# Designing a nanobody against a Rhizobium MurR/RpiR regulator

The target was a MurR/RpiR family transcriptional regulator from Rhizobium, possibly a single domain of it.

Target sequence: MDRKKAVAPEKSGCEASHIGQLKDMIVATNLRLPEQQERVARIALFDPDVVAFGTTASLAQRCMVAPSTVVCVANALGFATFKEFRHIFRQHLLAKGKVA

Starting nanobody, numbered sequentially like the target: EVQLLESGGGLVQPGGSLRLSCAASGRTFSYLTMGWFRQAPGKGREFVATINWLGVSTYYGDSVKGRFTISRDNSKNTAYLQMNSLRAEDTAVYYCAAEGAGSGLFSSAEKADYWGQGTQVTVSS

Co-folded model of the target and the binder:
């Protein structure tokens, strides 16, 4: 459900991107991941489609890591499951389709 | 360096509701995973709920699922626990907990980096 946005000058909630906030968190906290986990995170952020339309197995194959590494990345980024991690990427694609 | 302060505890009747708050203070507290635990007299700490730094991923203990809701307002540096349909067995000291950036959701007290002092919730008729 979209939060109706007030025409208030503060403009919040209508263009917020959870992927953008994830990128900001990684930079702001200087998050360090093991090399294989960092590779998964980098590919996911560079190409959100791979995550949004993928599975743990397909992303693992794309990143040349074990499927358990993909789950570990989701957990390290604060998501209980890969499904919840993937959801922010799916929401990102939906938001890109909504221009107004 | 992060300090957590719970508030909102008190006495409530069975079936009632109460909202706990956990304010984080200090320079920068951003990107914490937040959680709530509780401890009844003579018992160990029991996991209640946890919420990720974005506020979009949550997990609940079985005894409170469906009755309690964790949320957060990052603009106020505060996490909340809305407790509905309270029962006598919910009587406990409720502790706010947090784990630093780059950690996942946590349901084990050993993983928490920061703790509040606790707030008493008493459910009695």
């Amino acid at each position: 459900m979209d939060r109706k946005k007030a025409v208030a000058p503060e403009k919040s909630g209508c263009e917020a991107s959870h992927i953008g906030q994830l990128k900001d968190m990684i930079v702001a906290t200087n998050l360090r991941l093991p090399e294989q986990q960092e590779r998964v995170a980098r590919i996911a952020l560079f190409d959100p489609d791979v995550v949004a339309f993928g599975t743990t197995a397909s992303l693992a194959q794309r990143c040349m890591v074990a499927p358990s590494t993909v789950v570990c990345v989701a957990n390290a980024l604060g998501f209980a499951t890969f499904k919840e991690f993937r959801h922010i990427f799916r929401q990102h694609l939906l938001a890109k389709g909504k221009v107004a | 360096e992060v300090q957590l302060l719970e508030s909102g505890g008190g006495l409530v009747q069975p079936g009632g509701s109460l909202r706990l708050s956990c304010a984080a203070s200090g320079r920068t507290f951003s990107y914490l995973t937040m959680g709530w635990f509780r401890q009844a007299p003579g018992k160990g700490r029991e996991f209640v709920a946890t919420i990720n730094w974005l506020g979009v991923s949550t997990y609940y203990g079985d005894s409170v699922k469906g009755r309690f809701t964790i949320s957060r307002d990052n603009s106020k540096n505060t996490a909340y626990l809305q407790m509905n349909s309270l029962r006598a067995e919910d009587t406990a000291v409720y502790y706010c907990a947090a784990e630093g950036a780059g950690s996942g959701l946590f349901s084990s007290a050993e993983k928490a980096d920061y703790w509040g002092q606790g707030t008493q919730v008493t459910v009695s008729s």

Every structure and binding outcome described here was computed, and none was measured.

## CDR2 and the target's Gly78–Ala80 loop

The first candidate carried Val56Ser in the nanobody's CDR2, where valine rested against the target's Phe79. It came out behind the starting design in the prediction. No reliable binding pose emerged, so serine's contacts were unknown, but a small polar side chain is probably a poorer partner for a phenyl ring than a hydrophobic one.

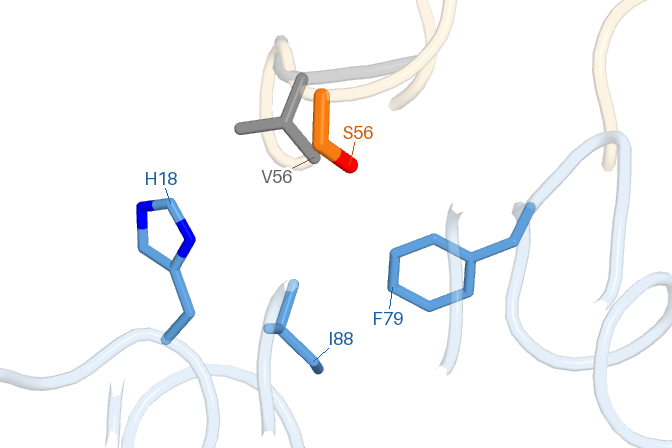
Val56Ser near the target's His18, Phe79 and Ile88, with the old side chain in gray, the new one in orange and target residues in blue. The close-ups each come from a single predicted structure, whose polar contacts are dashed; a bond that most other predictions lack is treated as absent in the text.

Asn52Leu changed a CDR2 residue that lay against the target's Gly78 and hydrogen-bonded to its backbone. The calculation strongly disfavored it and could not place the nanobody with confidence. Leucine is close to asparagine in size, but its side chain cannot form hydrogen bonds, so it may have left the target's backbone without a polar partner.

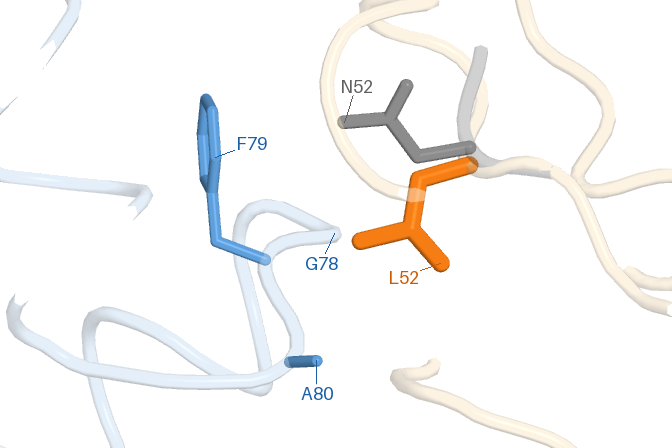
Asn52Leu laid onto the earlier design's pose, beside the target's Gly78, Phe79 and Ala80.

## CDR3 and CDR1 along the target's helices

In CDR3, Leu105Pro replaced a leucine that leaned on the target's Ala80. The prediction was essentially unchanged, and the starting design remained the incumbent. Proline only grazed the target's Asn75, and the nanobody's Ser57 lost its packing against target Phe79. Leucine's contact with Ala80 therefore seemed dispensable.

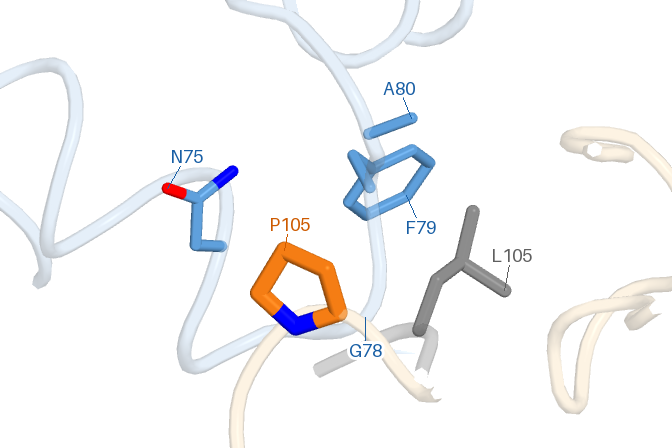
Leu105Pro with the target's Asn75, Gly78, Phe79 and Ala80.

Next came Gly102Glu, at a CDR3 glycine that brushed the target's Leu31 and Ala76. This candidate was less likely to bind, by the model, and had no dependable pose. A charged side chain may sit badly beside those nonpolar residues, or the loop may need glycine's flexibility.

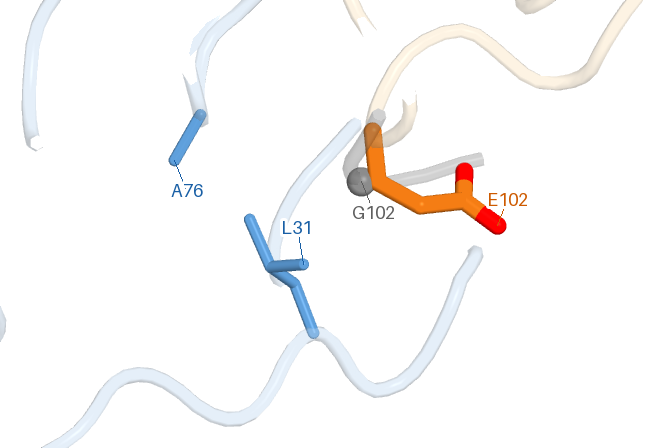
Gly102Glu beside the target's Leu31 and Ala76.

Tyr31Phe removed the hydroxyl from a CDR1 tyrosine that lay across the target's Met25, Ala28 and Thr29. The result was a predicted loss, with the binding pose left uncertain. The hydroxyl apparently mattered, although the tyrosine's contacts included no hydrogen bond that would explain why.

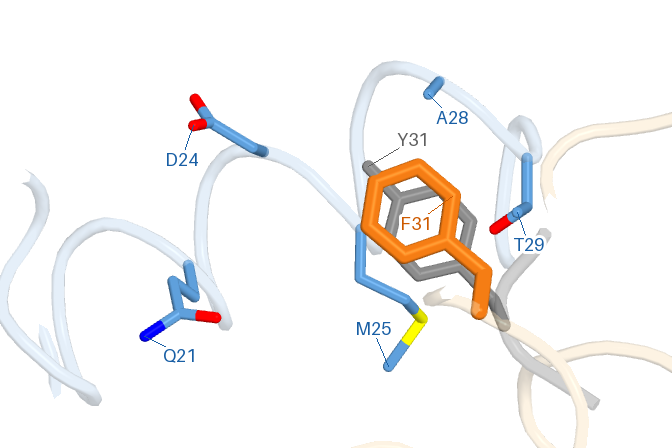
Tyr31Phe with the target's Gln21, Asp24, Met25, Ala28 and Thr29.

Gly104Ser added a small side chain where CDR3 skimmed the target's Asn75, Ala76 and Gly78. The calculation favored it, and it became the incumbent. Serine touched the same residues just as lightly, but its neighbor Ser103 now nestled against the target's Met25 and hydrogen-bonded to the backbone of target Ala76. Replacing a flexible glycine may have steadied the loop in a useful shape.

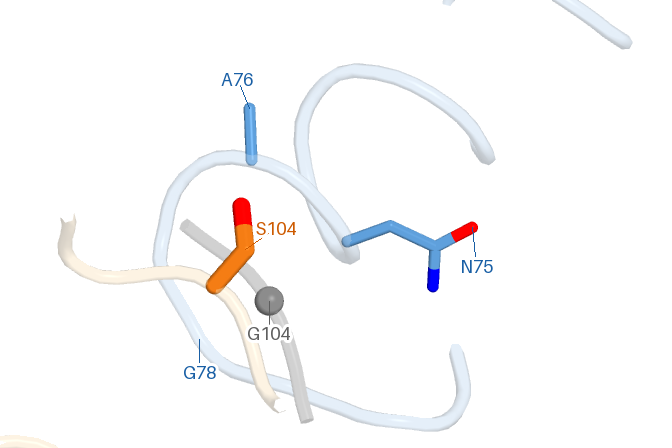
Gly104Ser next to the target's Asn75, Ala76 and Gly78.

Ser103Tyr put a large aromatic ring in place of that neighboring serine, with its Met25 contact and its bond to Ala76. This was computed to be unfavorable relative to the incumbent. Tyrosine reached the target's Met25, Thr29 and Leu31 and hydrogen-bonded to Thr29, while the bond to Ala76 disappeared. Despite its wider reach, the ring may have been too bulky for the loop to sit comfortably.

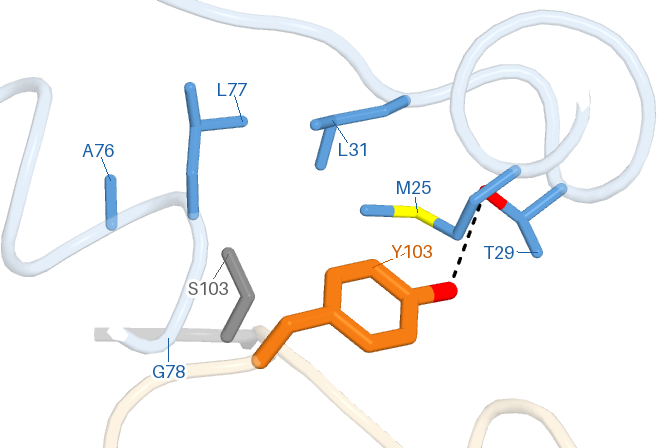
Ser103Tyr among the target's Met25, Thr29, Leu31, Ala76, Leu77 and Gly78.

Back in CDR1, Tyr31Gln replaced the tyrosine, which in the incumbent covered the target's Asp24 as well as Met25, Ala28 and Thr29. The candidate came out far behind in the prediction. Glutamine kept only a glancing contact with Ala28, suggesting that a flexible polar chain could not stand in for a broad ring on this helix. Together with the phenylalanine result, this implied that both the ring and its hydroxyl were useful.

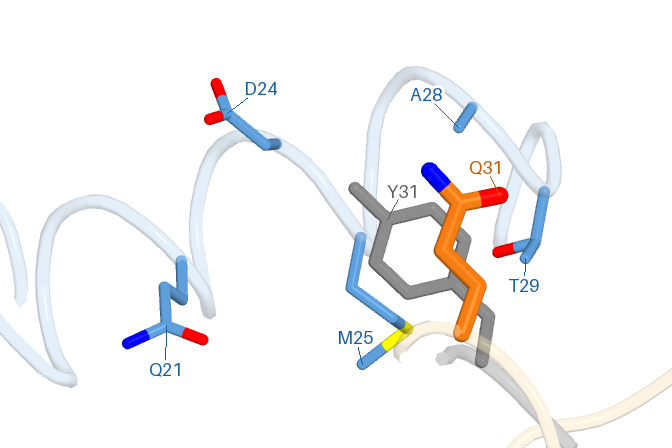
Tyr31Gln with the target's Gln21, Asp24, Met25, Ala28 and Thr29.

Ser103Val returned to the CDR3 serine that touched the target's Met25 and bonded to the Ala76 backbone. It brought a predicted gain and joined Ser104 in the incumbent. Valine gave up the hydrogen bond but tucked against the target's Met25 and Leu77. A compact hydrophobic group seemed to suit these nonpolar residues better than either polar serine or bulky tyrosine.

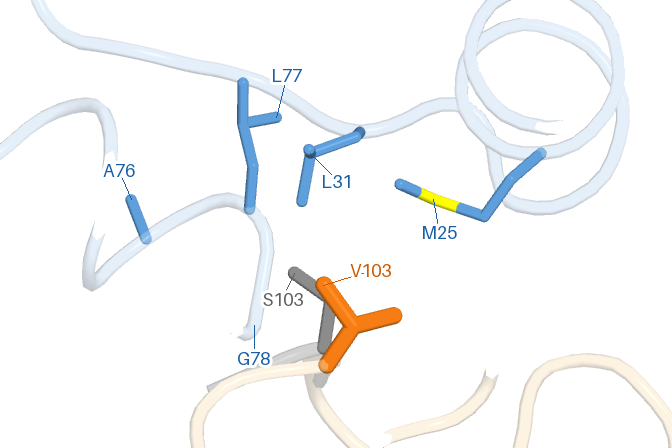
Ser103Val among the target's Met25, Leu31, Ala76, Leu77 and Gly78.

## The patch around the target's His18

Leu54Ile rearranged a CDR2 side chain that sat against the target's His18, Gln21 and Phe79. It was disfavored by the calculation. Isoleucine met the same residues, so the contacts alone did not explain the difference. Its branch lies closer to the backbone than leucine's, which may have altered the fit or strained the loop.

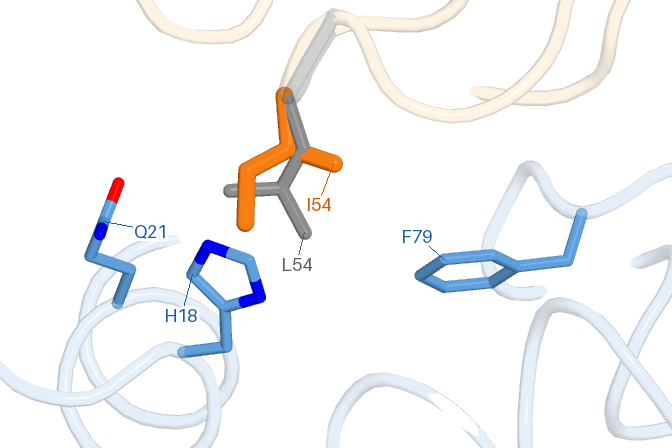
Leu54Ile against the target's His18, Gln21 and Phe79.

## CDR3 from Arg-rich surroundings to the Asn75 edge

Ser104Phe enlarged the CDR3 serine, which by now hydrogen-bonded to the backbone of the target's Asn75. By the model, this candidate was much less likely to bind. Phenylalanine pressed against the target's Asn75 and Ala76 but could not make that bond. The position probably lay too close to the target's backbone to suit a large nonpolar ring.

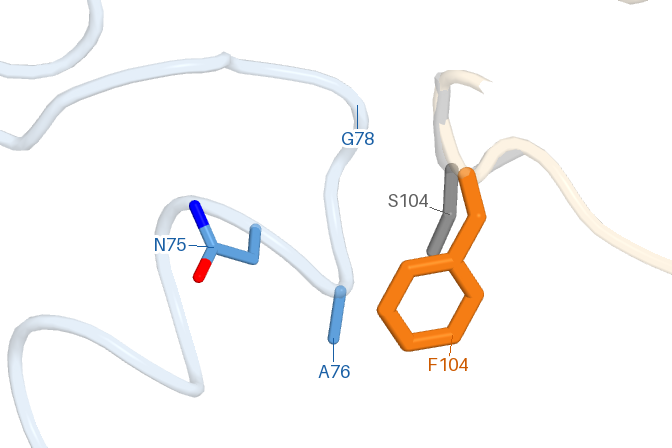
Ser104Phe next to the target's Asn75, Ala76 and Gly78.

One residue along, Leu105Tyr replaced the leucine resting on the target's Ala80. A large predicted loss followed. Tyrosine found no stable contact with the target, and although the nanobody's Tyr59 picked up Ala80, Val103 lost target Leu77 and Ser104 lost its bond to target Asn75. Since proline had been tolerated here, the likelier trouble was a large ring displacing the neighboring part of CDR3.

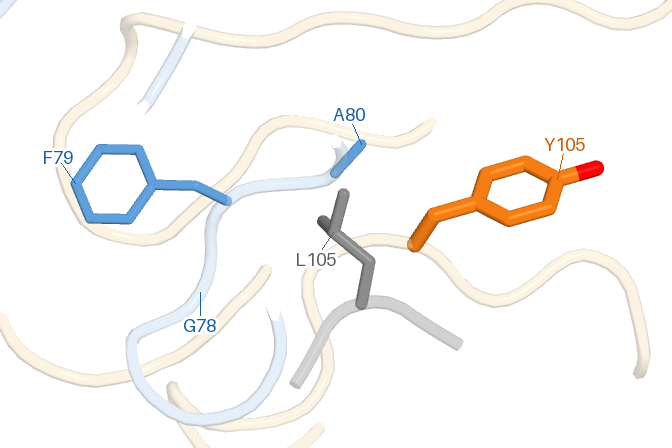
Leu105Tyr with the target's Gly78, Phe79 and Ala80.

Glu99Arg reversed the charge at the base of CDR3, where glutamate had no lasting contact with the target. It came out ahead in the prediction and was carried forward with Val103 and Ser104. Arginine made no lasting contact either, so the interface offered no direct explanation. An effect on loop shape or longer-range electrostatics was possible.

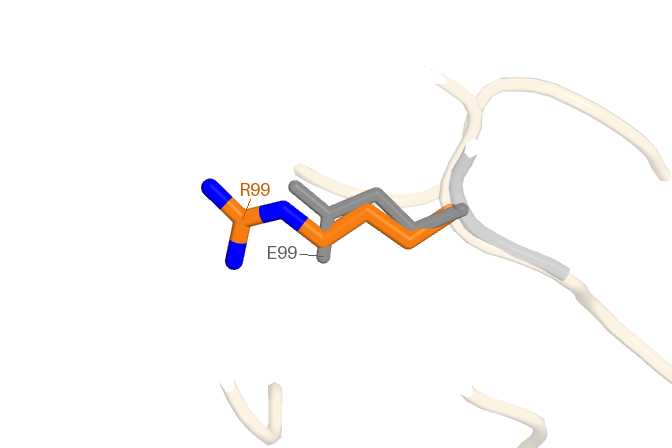
Glu99Arg, with no target residue close enough to be drawn.

## CDR2 and CDR3 on either side of the target's Gly78

Leu54Asn put a polar amide in place of the CDR2 leucine that touched the target's His18, Gln21 and Phe79. The swap was computed to be unfavorable. Asparagine held on to Phe79 alone. Elsewhere, the nanobody's Tyr31, Trp53 and Val56 gained contacts with the target's Asp24, Phe79 and Glu84, respectively, but these did not compensate. With isoleucine also behind, the site appeared to prefer both leucine's hydrophobicity and its shape.

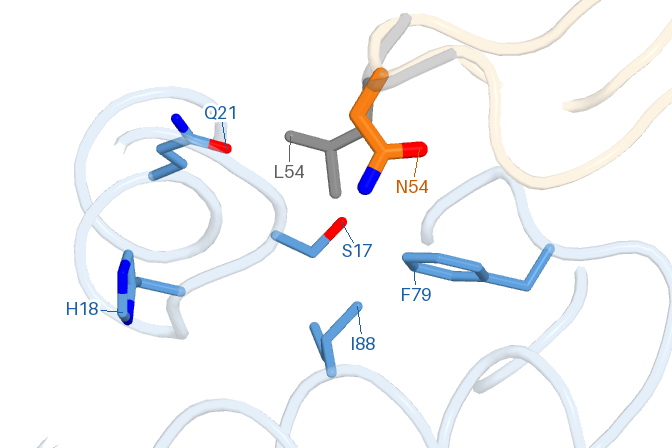
Leu54Asn near the target's Ser17, His18, Gln21, Phe79 and Ile88.

Thr58Asp introduced a negative charge at a CDR2 position that only brushed the target's Ala80 and Glu84. It finished about level in the prediction, and the incumbent stayed. Aspartate kept a faint contact with Glu84, probably too peripheral for the like charges to matter much.

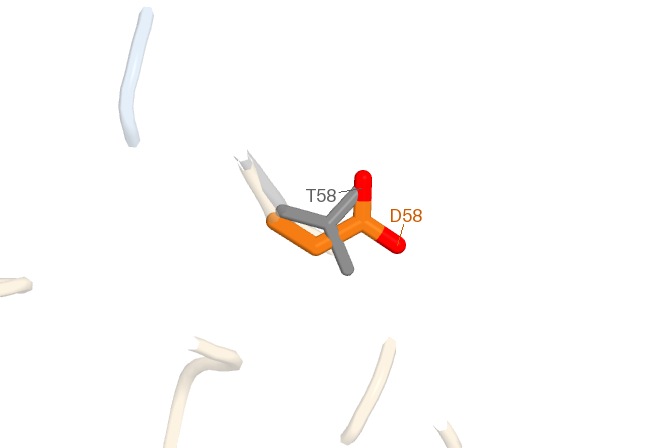
Thr58Asp, with no target residue near enough to be shown.

Ser104Leu exchanged the CDR3 serine, and its bond to the target's Asn75 backbone, for a branched hydrophobic side chain. The calculation disfavored it. Leucine lay against target Ala76 without the bond, while the nanobody's Ser57 and Leu105 gained contacts with the target's Glu84 and Gly78, respectively. As with phenylalanine, added packing seemed a poor trade for a small side chain able to hydrogen-bond.

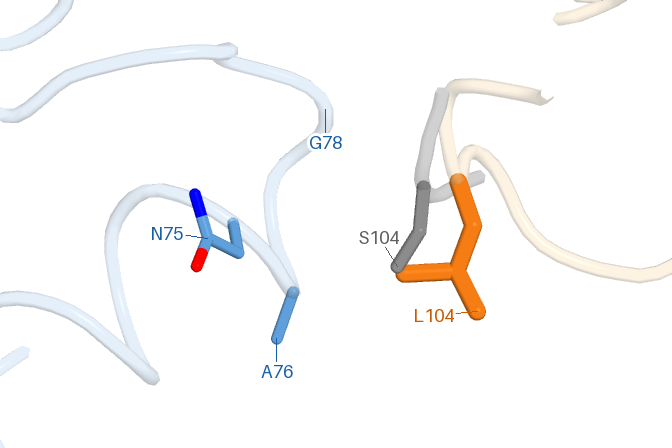
Ser104Leu next to the target's Asn75, Ala76 and Gly78.

## What the target wants from a binder

The best design overall carried Glu99Arg + Ser103Val + Gly104Ser, all in CDR3. It came out far ahead of the starting nanobody in the prediction, with a confidently modelled interface.

Final sequence: EVQLLESGGGLVQPGGSLRLSCAASGRTFSYLTMGWFRQAPGKGREFVATINWLGVSTYYGDSVKGRFTISRDNSKNTAYLQMNSLRAEDTAVYYCAARGAGVSLFSSAEKADYWGQGTQVTVSS

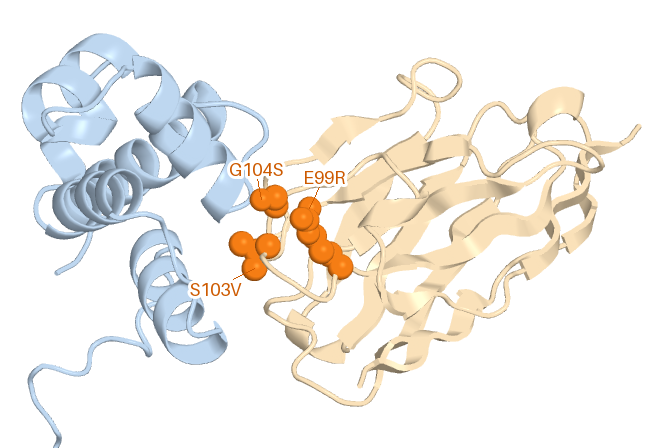
The final complex, with the target in pale blue, the nanobody in pale orange and the side chains that differ from the start as orange spheres.

The predictions favored aromatic and hydrophobic side chains over the target's helical surface. The nanobody's Tyr31 covered target Met25, Ala28 and Thr29, and Leu54 fitted against target His18, Gln21 and Phe79. Compact Val103 met target Met25 and Leu77. Trp53, which was never swapped, lay on target Gln21, Leu22 and Met25 and bonded to the Leu77 backbone.

Along the target's backbone from Asn75 to Ala80, the modelled interface relied on small hydrogen-bonding residues. The nanobody's Ser104 bonded to Asn75, Asn52 to Gly78, and the untested Ser57 to Ala80 as well as to Glu84. The calculation also preferred valine to serine at nanobody position 56, glycine to glutamate at 102 and, for unclear reasons, arginine to glutamate at 99. It tolerated aspartate at 58 and proline at 105.

The predictions argued against large aromatic rings at nanobody positions 103 to 105, against trading the polar side chains at 52 and 104 for hydrophobic ones, and against even conservative swaps of Tyr31 or Leu54.